Biochemist: The target is the core-binding domain of tyrosine recombinase XerC from Anoxybacillus flavithermus: ENVNFTLNLFIEYLQIEKNYSEYTIACYKHDIGEFFEFMEREQIKQLQQVSYSDVRLFLTELHQRKQSSRSIARKMSSLRSFYKFLL

The starting minibinder is: DEEEEEGGASPETRRELRRRMRRLRRYLERNHPNPRPRFRRMARWLGDYADVLEAAAGTEDPDEVLARALAIPD

Structural biologist: All structures and outcomes here are computed predictions, not measurements.

Biochemist: What does R41V/L53T/I72Q do in the first round?

Structural biologist: Predicted affinity falls sharply, so the starting design remains the baseline. In binder helix 2, Val41 loses arginine's hydrogen bond to target Tyr52, and Thr53 loses leucine's contact with target Ile72. Either loss could matter. Binder Gln72 preserves a backbone hydrogen bond to target Arg56.

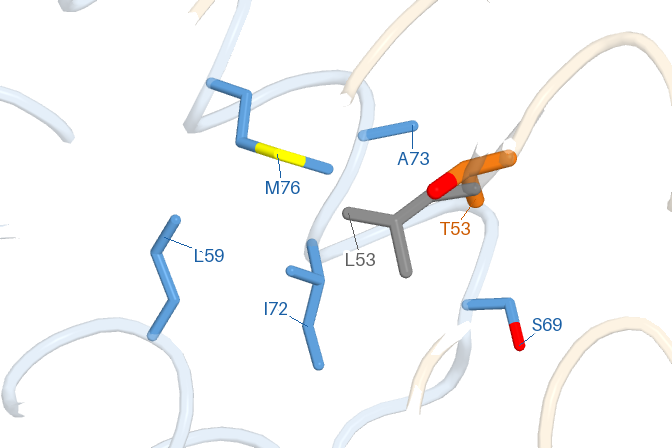
L53T, with the old side chain gray, the new one orange, and target residues including Ser69, Ile72 and Ala73 blue. Only one of the repeated predictions is pictured each time, with dashes for its possible hydrogen bonds; some don't hold up in repeat predictions, and the text doesn't count them.

Biochemist: And M21Y/R36E?

Structural biologist: The pair is predicted to destabilize the complex. In binder helix 1, Tyr21 trades methionine's contacts with target Leu9 and Tyr13 for hydrogen bonds to the target backbone, perhaps a poor exchange. Binder Glu36 only grazes target Leu87, where arginine rested.

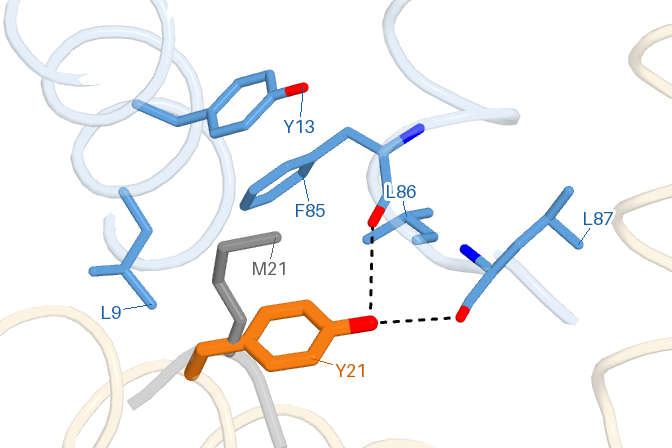
M21Y beside target Leu9, Tyr13 and Phe85.

Biochemist: What about F39N/M42L/A43Y/W45D, all in helix 2?

Structural biologist: Predicted affinity falls. Binder Asn39 loses target Gln48 and Leu86, while Leu42 and Asp45 both lose target Val55. Binder Tyr43 reaches target Arg80 and Lys84, but that probably cannot offset replacing two aromatics with small polar groups.

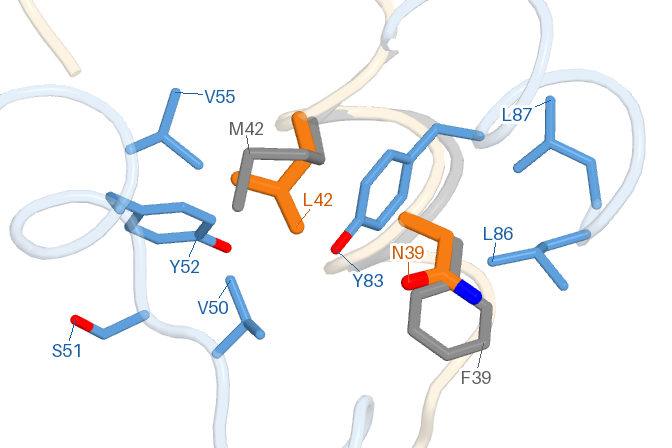
M42L and F39N near target Val55, Tyr83 and Leu86.

Biochemist: How does R25W/A43R/L53M fare?

Structural biologist: It lowers predicted affinity. Binder Arg25 hydrogen-bonds to the backbone of target Phe85, Leu86 and Leu87; tryptophan keeps only the Leu86 bond. Binder Arg43 sits against target Arg80 and Lys84, possibly crowding positive charges, while Met53 keeps leucine's partners.

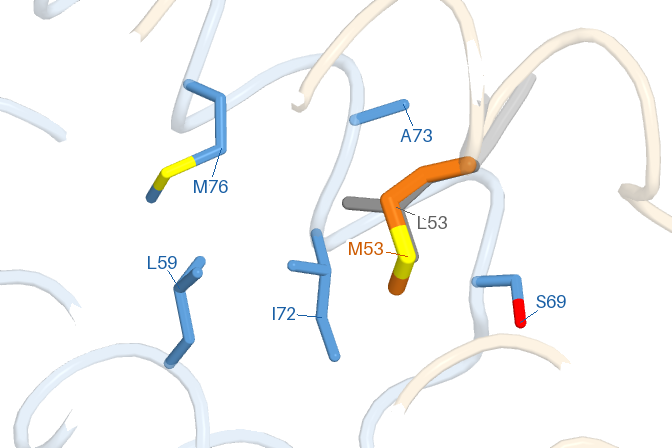
L53M beside target Ser69, Ile72 and Ala73.

Biochemist: And R20K/M21I/A50L?

Structural biologist: Predicted affinity holds steady, so the baseline stays. Binder Lys20 conserves the positive charge and the salt bridge to target Glu12. Ile21 loses target Tyr13, while Leu50 adds target Met76 and Ser77.

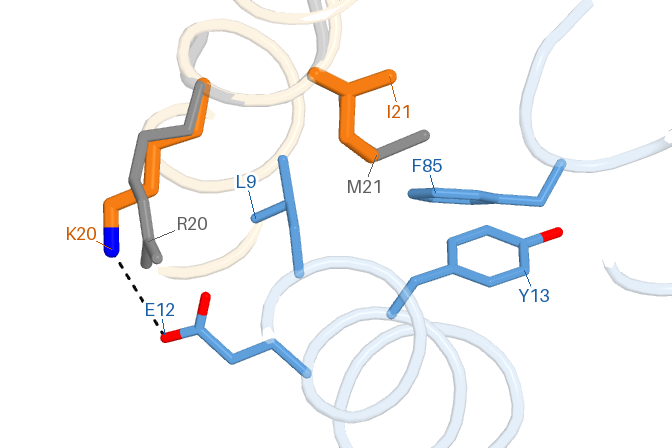
M21I and R20K with target Leu9, Glu12, Tyr13 and Phe85.

Biochemist: What comes of M21W/H32I?

Structural biologist: These mutations are predicted to destabilize the complex. Binder Trp21 keeps methionine's partners and adds target Glu17, but nearby binder Leu17 loses target Tyr13 and Glu17, suggesting crowding. In a binder loop, Ile32 gives up histidine's hydrogen bond to target Gln46.

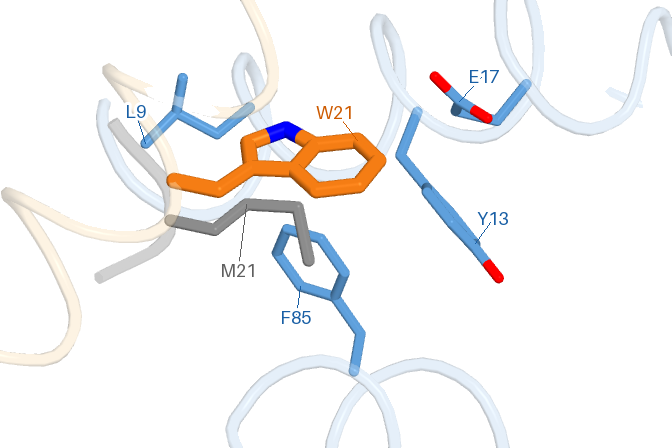
M21W among target Leu9, Tyr13, Glu17 and Phe85.

Biochemist: And L17F/M21E/R40L/G47D?

Structural biologist: Predicted affinity falls steeply. Binder Glu21 nearly abandons target Leu9, Tyr13 and Phe85, a hydrophobic patch likely to disfavor a carboxylate. Binder Phe17 spreads onto that patch, Leu40 keeps target Leu87, and Asp47 forms salt bridges with target Arg80 and Lys84, so added contacts guarantee nothing.

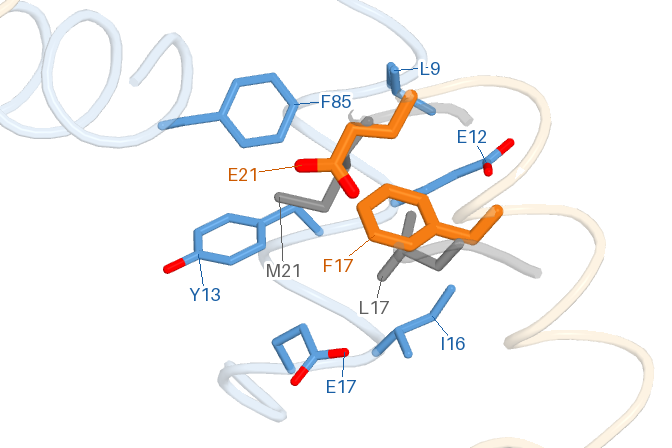
L17F and M21E near target Leu9, Tyr13, Ile16 and Phe85.

Biochemist: What about N31E/L46F?

Structural biologist: Predicted affinity rises, making this the baseline. In binder helix 2, Phe46 keeps leucine's contacts with target Leu79, Arg80 and Tyr83 and extends to Phe35, Val55 and Met76, plausibly filling a hydrophobic hollow. Binder Glu31 gains a hydrogen bond to target Gln46, so either mutation may contribute.

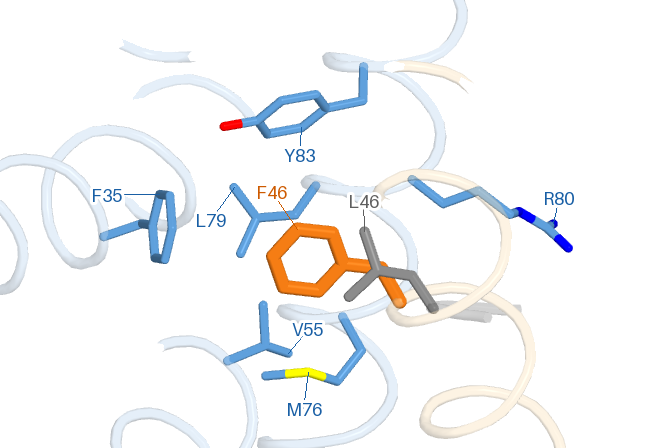
L46F among target Phe35, Val55, Met76 and Tyr83.

Biochemist: How does E31G/W45M/F46L/G58D compare?

Structural biologist: Predicted affinity is about level, and nothing carries forward. Binder Gly31 and Leu46 surrender the contacts just gained, and Met45 loses target Ser51. A new salt bridge from binder loop residue Asp58 to target Arg70 may compensate.

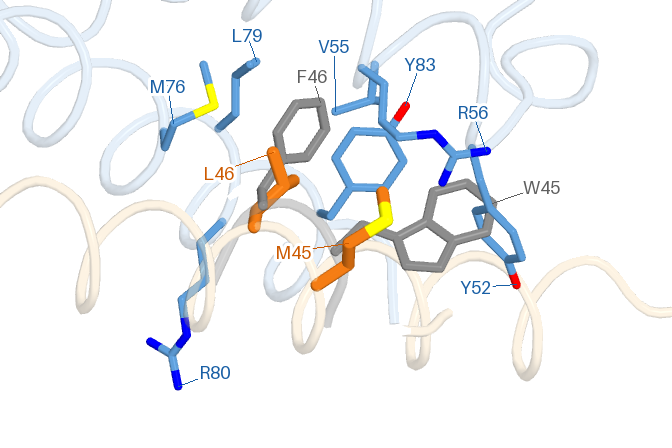
F46L and W45M near target Tyr52, Val55 and Leu79.

Biochemist: And M21R/Y27E/L28F/F46L?

Structural biologist: This round leaves predicted affinity much the same. Binder Leu46 loses target Phe35, Val55 and Tyr83, Arg21 loses target Leu9 and Tyr13, and Glu27 loses target Asn2. The larger Phe28 meets target Glu1, Gln48 and Leu86, perhaps restoring the balance.

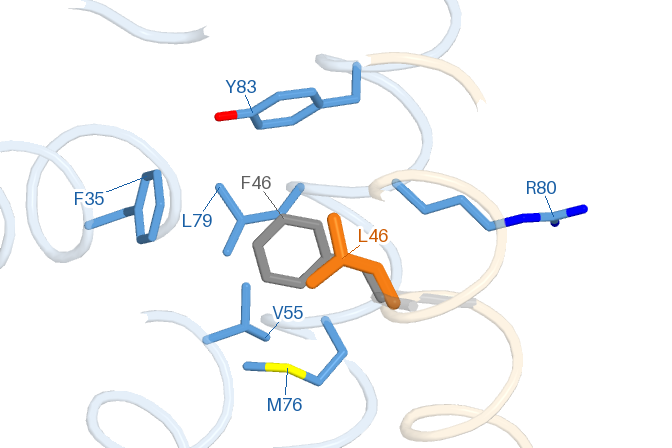
F46L with target Phe35, Val55 and Tyr83.

Biochemist: What does W45L/F46L/Y49I/L66V do?

Structural biologist: Predicted affinity hardly moves. All these side chains shrink: binder positions 45, 46 and 49 lose target Val55, and Val66 in helix 3 loses target Leu59. The contacts don't readily explain this tolerance.

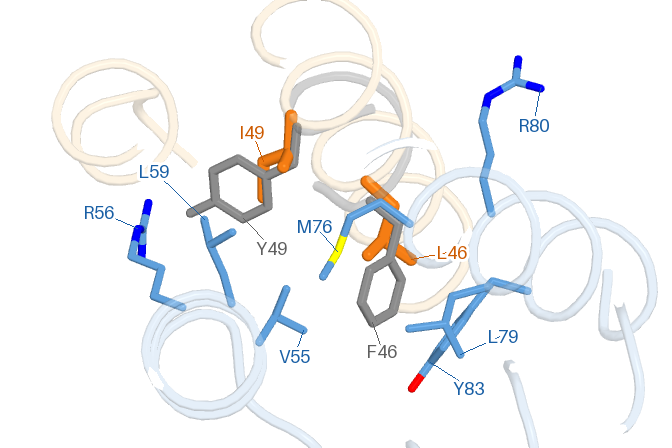
F46L and Y49I near target Val55, Leu59 and Met76.

Biochemist: And I72V/D74Q, in the binder's tail?

Structural biologist: There is no real change in predicted affinity. Both positions keep their contacts with target Tyr52. Binder residue 72 bonds through its backbone, which valine supplies just as isoleucine does.

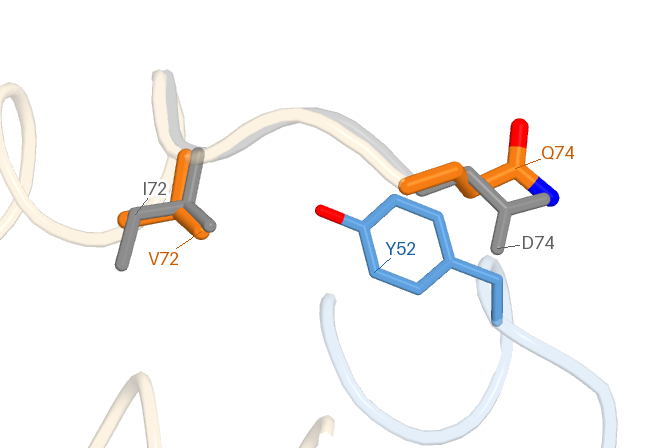
I72V and D74Q beside target Tyr52.

Biochemist: What about F39V/W45Q/F46A/Y49I?

Structural biologist: The predicted effect is neutral, and the baseline stands. Binder Val39 trades target Leu47 and Gln48 for Leu87, Gln45 and Ile49 lose target Val55, and Ala46 retains only target Leu79 and Arg80. Why this costs so little is unclear.

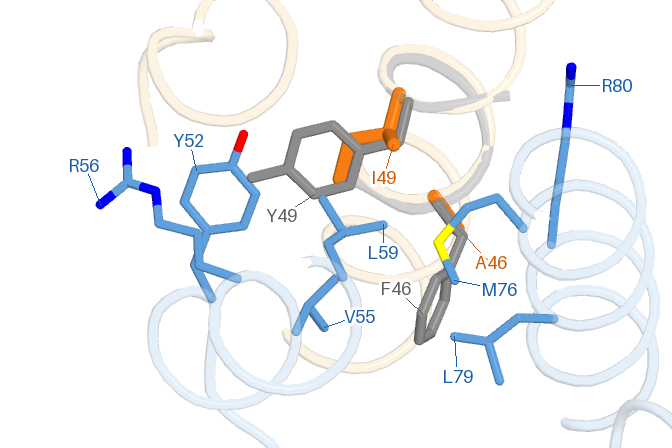
F46A and Y49I near target Tyr52, Met76 and Leu79.

Biochemist: How does Y27A/Y49M/D74Q fare?

Structural biologist: It is predicted to stabilize the complex and becomes the baseline. Binder Met49 drops tyrosine's hydrogen bond to target Tyr52 but still lies against Tyr52, Val55, Leu59 and Met76. Binder Ala27 loses target Asn2, and Gln74 stays on target Tyr52. Flexible methionine may fit that hydrophobic surface more comfortably, though no new contact explains the gain.

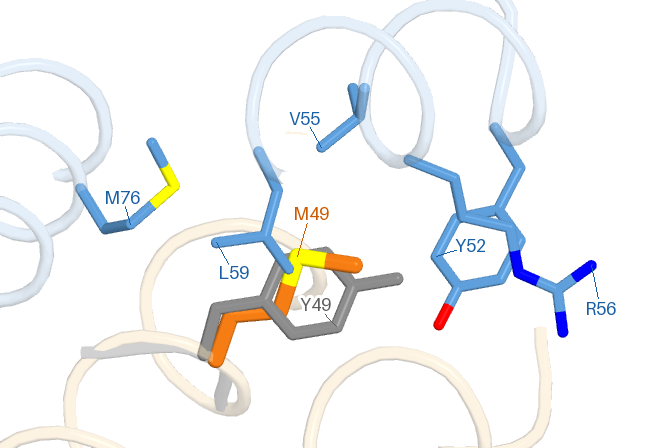
Y49M among target Tyr52, Val55, Leu59 and Met76.

Biochemist: And M21T/H32L/P35S/I72V?

Structural biologist: Predicted affinity rises slightly, and all four join the baseline. Binder Thr21 keeps only target Phe85, while binder Leu17 picks up target Leu9. Binder Leu32 and Val72 preserve existing contacts, and Ser35 just brushes target Gln48. No single cause stands out.

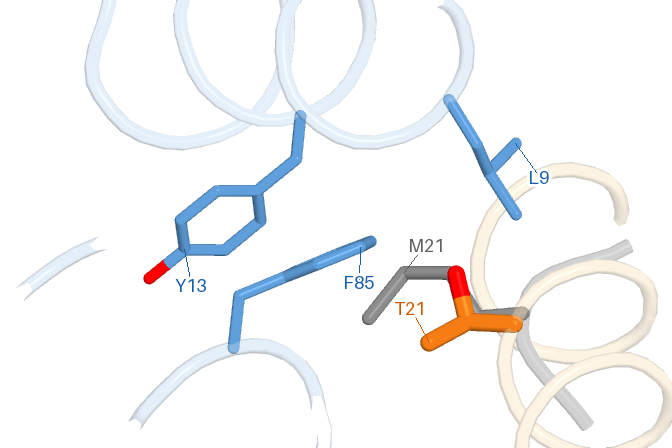
M21T beside target Leu9, Tyr13 and Phe85.

Biochemist: What comes of E12S/W45A/F46L?

Structural biologist: Predicted affinity falls. Binder Leu46 loses target Phe35, Val55 and Met76, and Ala45 loses target Ser51; binder position 12 has no stable contact either way. Trimming both aromatics may be responsible, although earlier baselines tolerate similar changes.

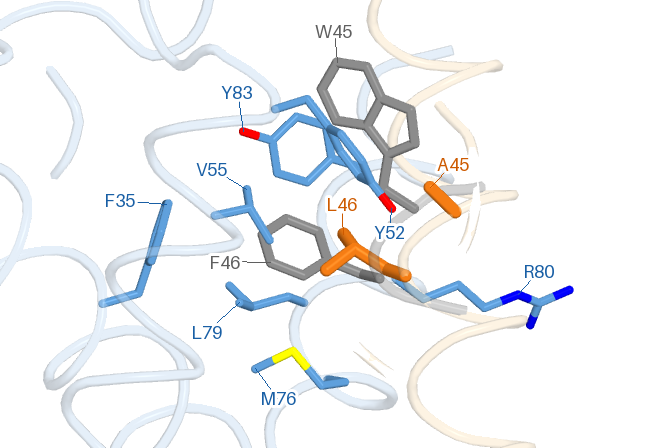
F46L and W45A near target Phe35, Tyr52 and Met76.

Biochemist: And R25I/R38Y/A43P/A69I?

Structural biologist: The set is predicted to destabilize the complex greatly. The binder shifts: Ile25, lacking arginine's bonds to the target backbone, now meets target Ser53, Arg56 and Leu57. Binder Tyr38 moves from target Gln48 to Ser51 and Tyr52, and Ile69 settles against target Leu59. Pro43 may also strain binder helix 2.

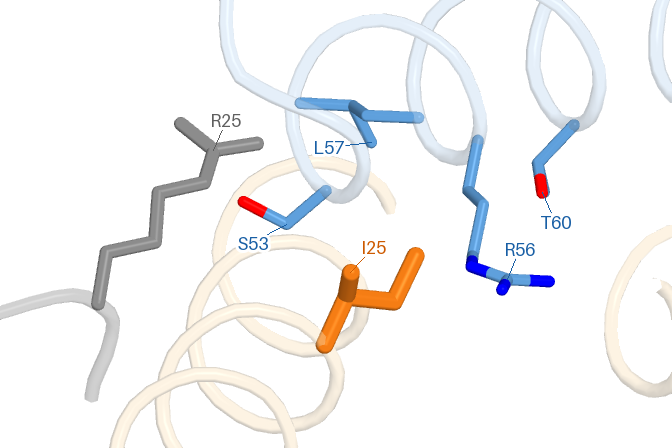
R25I, with the old binder overlaid on the new pose, near target Ser53, Arg56 and Leu57.

Biochemist: What about A27K/M42N/A71L?

Structural biologist: Predicted affinity stays put. Binder Asn42 exchanges contacts with target Gln48 and Val50 for a hydrogen bond to Tyr83, possibly an even trade. Binder Lys27 bonds to target Asn2, and Leu71 remains peripheral.

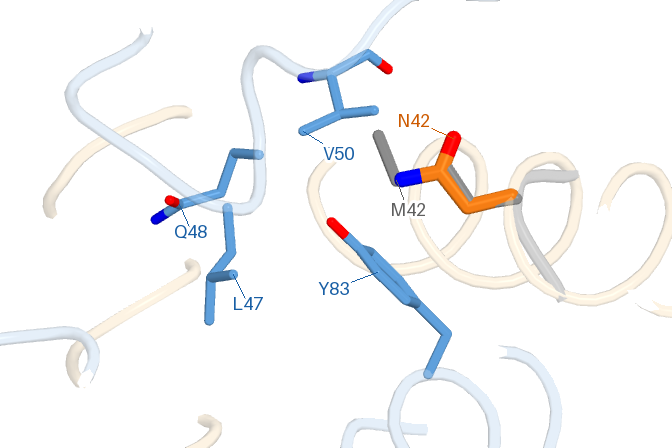
M42N with target Gln48, Val50 and Tyr83.

Biochemist: And F39L/L66V?

Structural biologist: Predicted affinity is essentially unchanged, so neither is kept. Binder Leu39 loses target Leu47 but holds Gln48, Tyr83 and Leu86, while binder Val66 retains target Leu59 and His63. Smaller hydrophobic groups seem sufficient here.

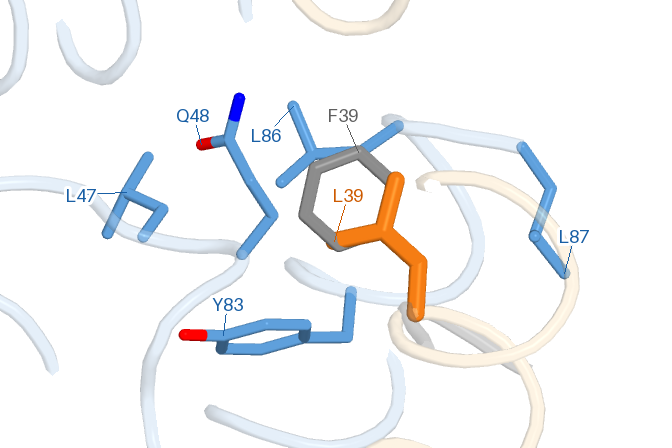
F39L among target Leu47, Gln48, Tyr83 and Leu86.

Biochemist: Which design is best overall?

Structural biologist: The one carrying M21T/Y27A/N31E/H32L/P35S/L46F/Y49M/I72V/D74Q, with predicted affinity far above the start: DEEEEEGGASPETRRELRRRTRRLRRALERELPNSRPRFRRMARWFGDMADVLEAAAGTEDPDEVLARALAVPQ

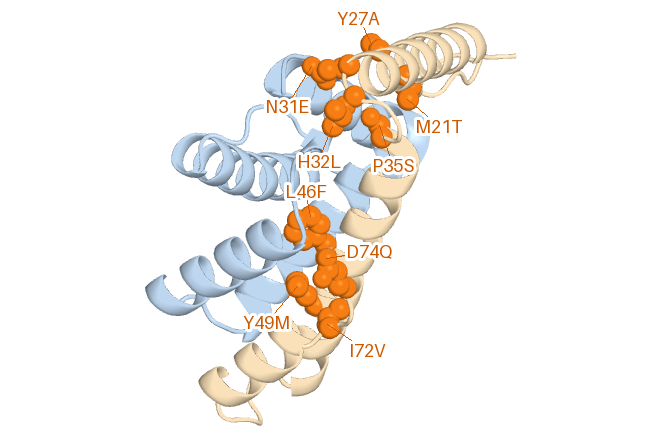
The final complex, with the target pale blue, the binder pale orange and the changed side chains as orange spheres.

Biochemist: What does this target want from a binder?

Structural biologist: The predictions favor a hydrophobic face on binder helix 2: Phe46 reaching target Phe35, Val55 and Met76, flanked by Phe39 or Leu39, Met49 and Leu53. In binder helix 1, they favor Leu17 against target Tyr13 and Ile16, a positive residue at 20 for target Glu12, Arg25 for the target backbone, and Glu31 for target Gln46.

Since mutations come in groups, these preferences are inferences, and even Phe46 is replaceable in several combinations. The predictions disfavor sets that replace binder Arg25, put aromatics or glutamate at 21, shrink 53 to threonine, or put bulky residues or proline at 43.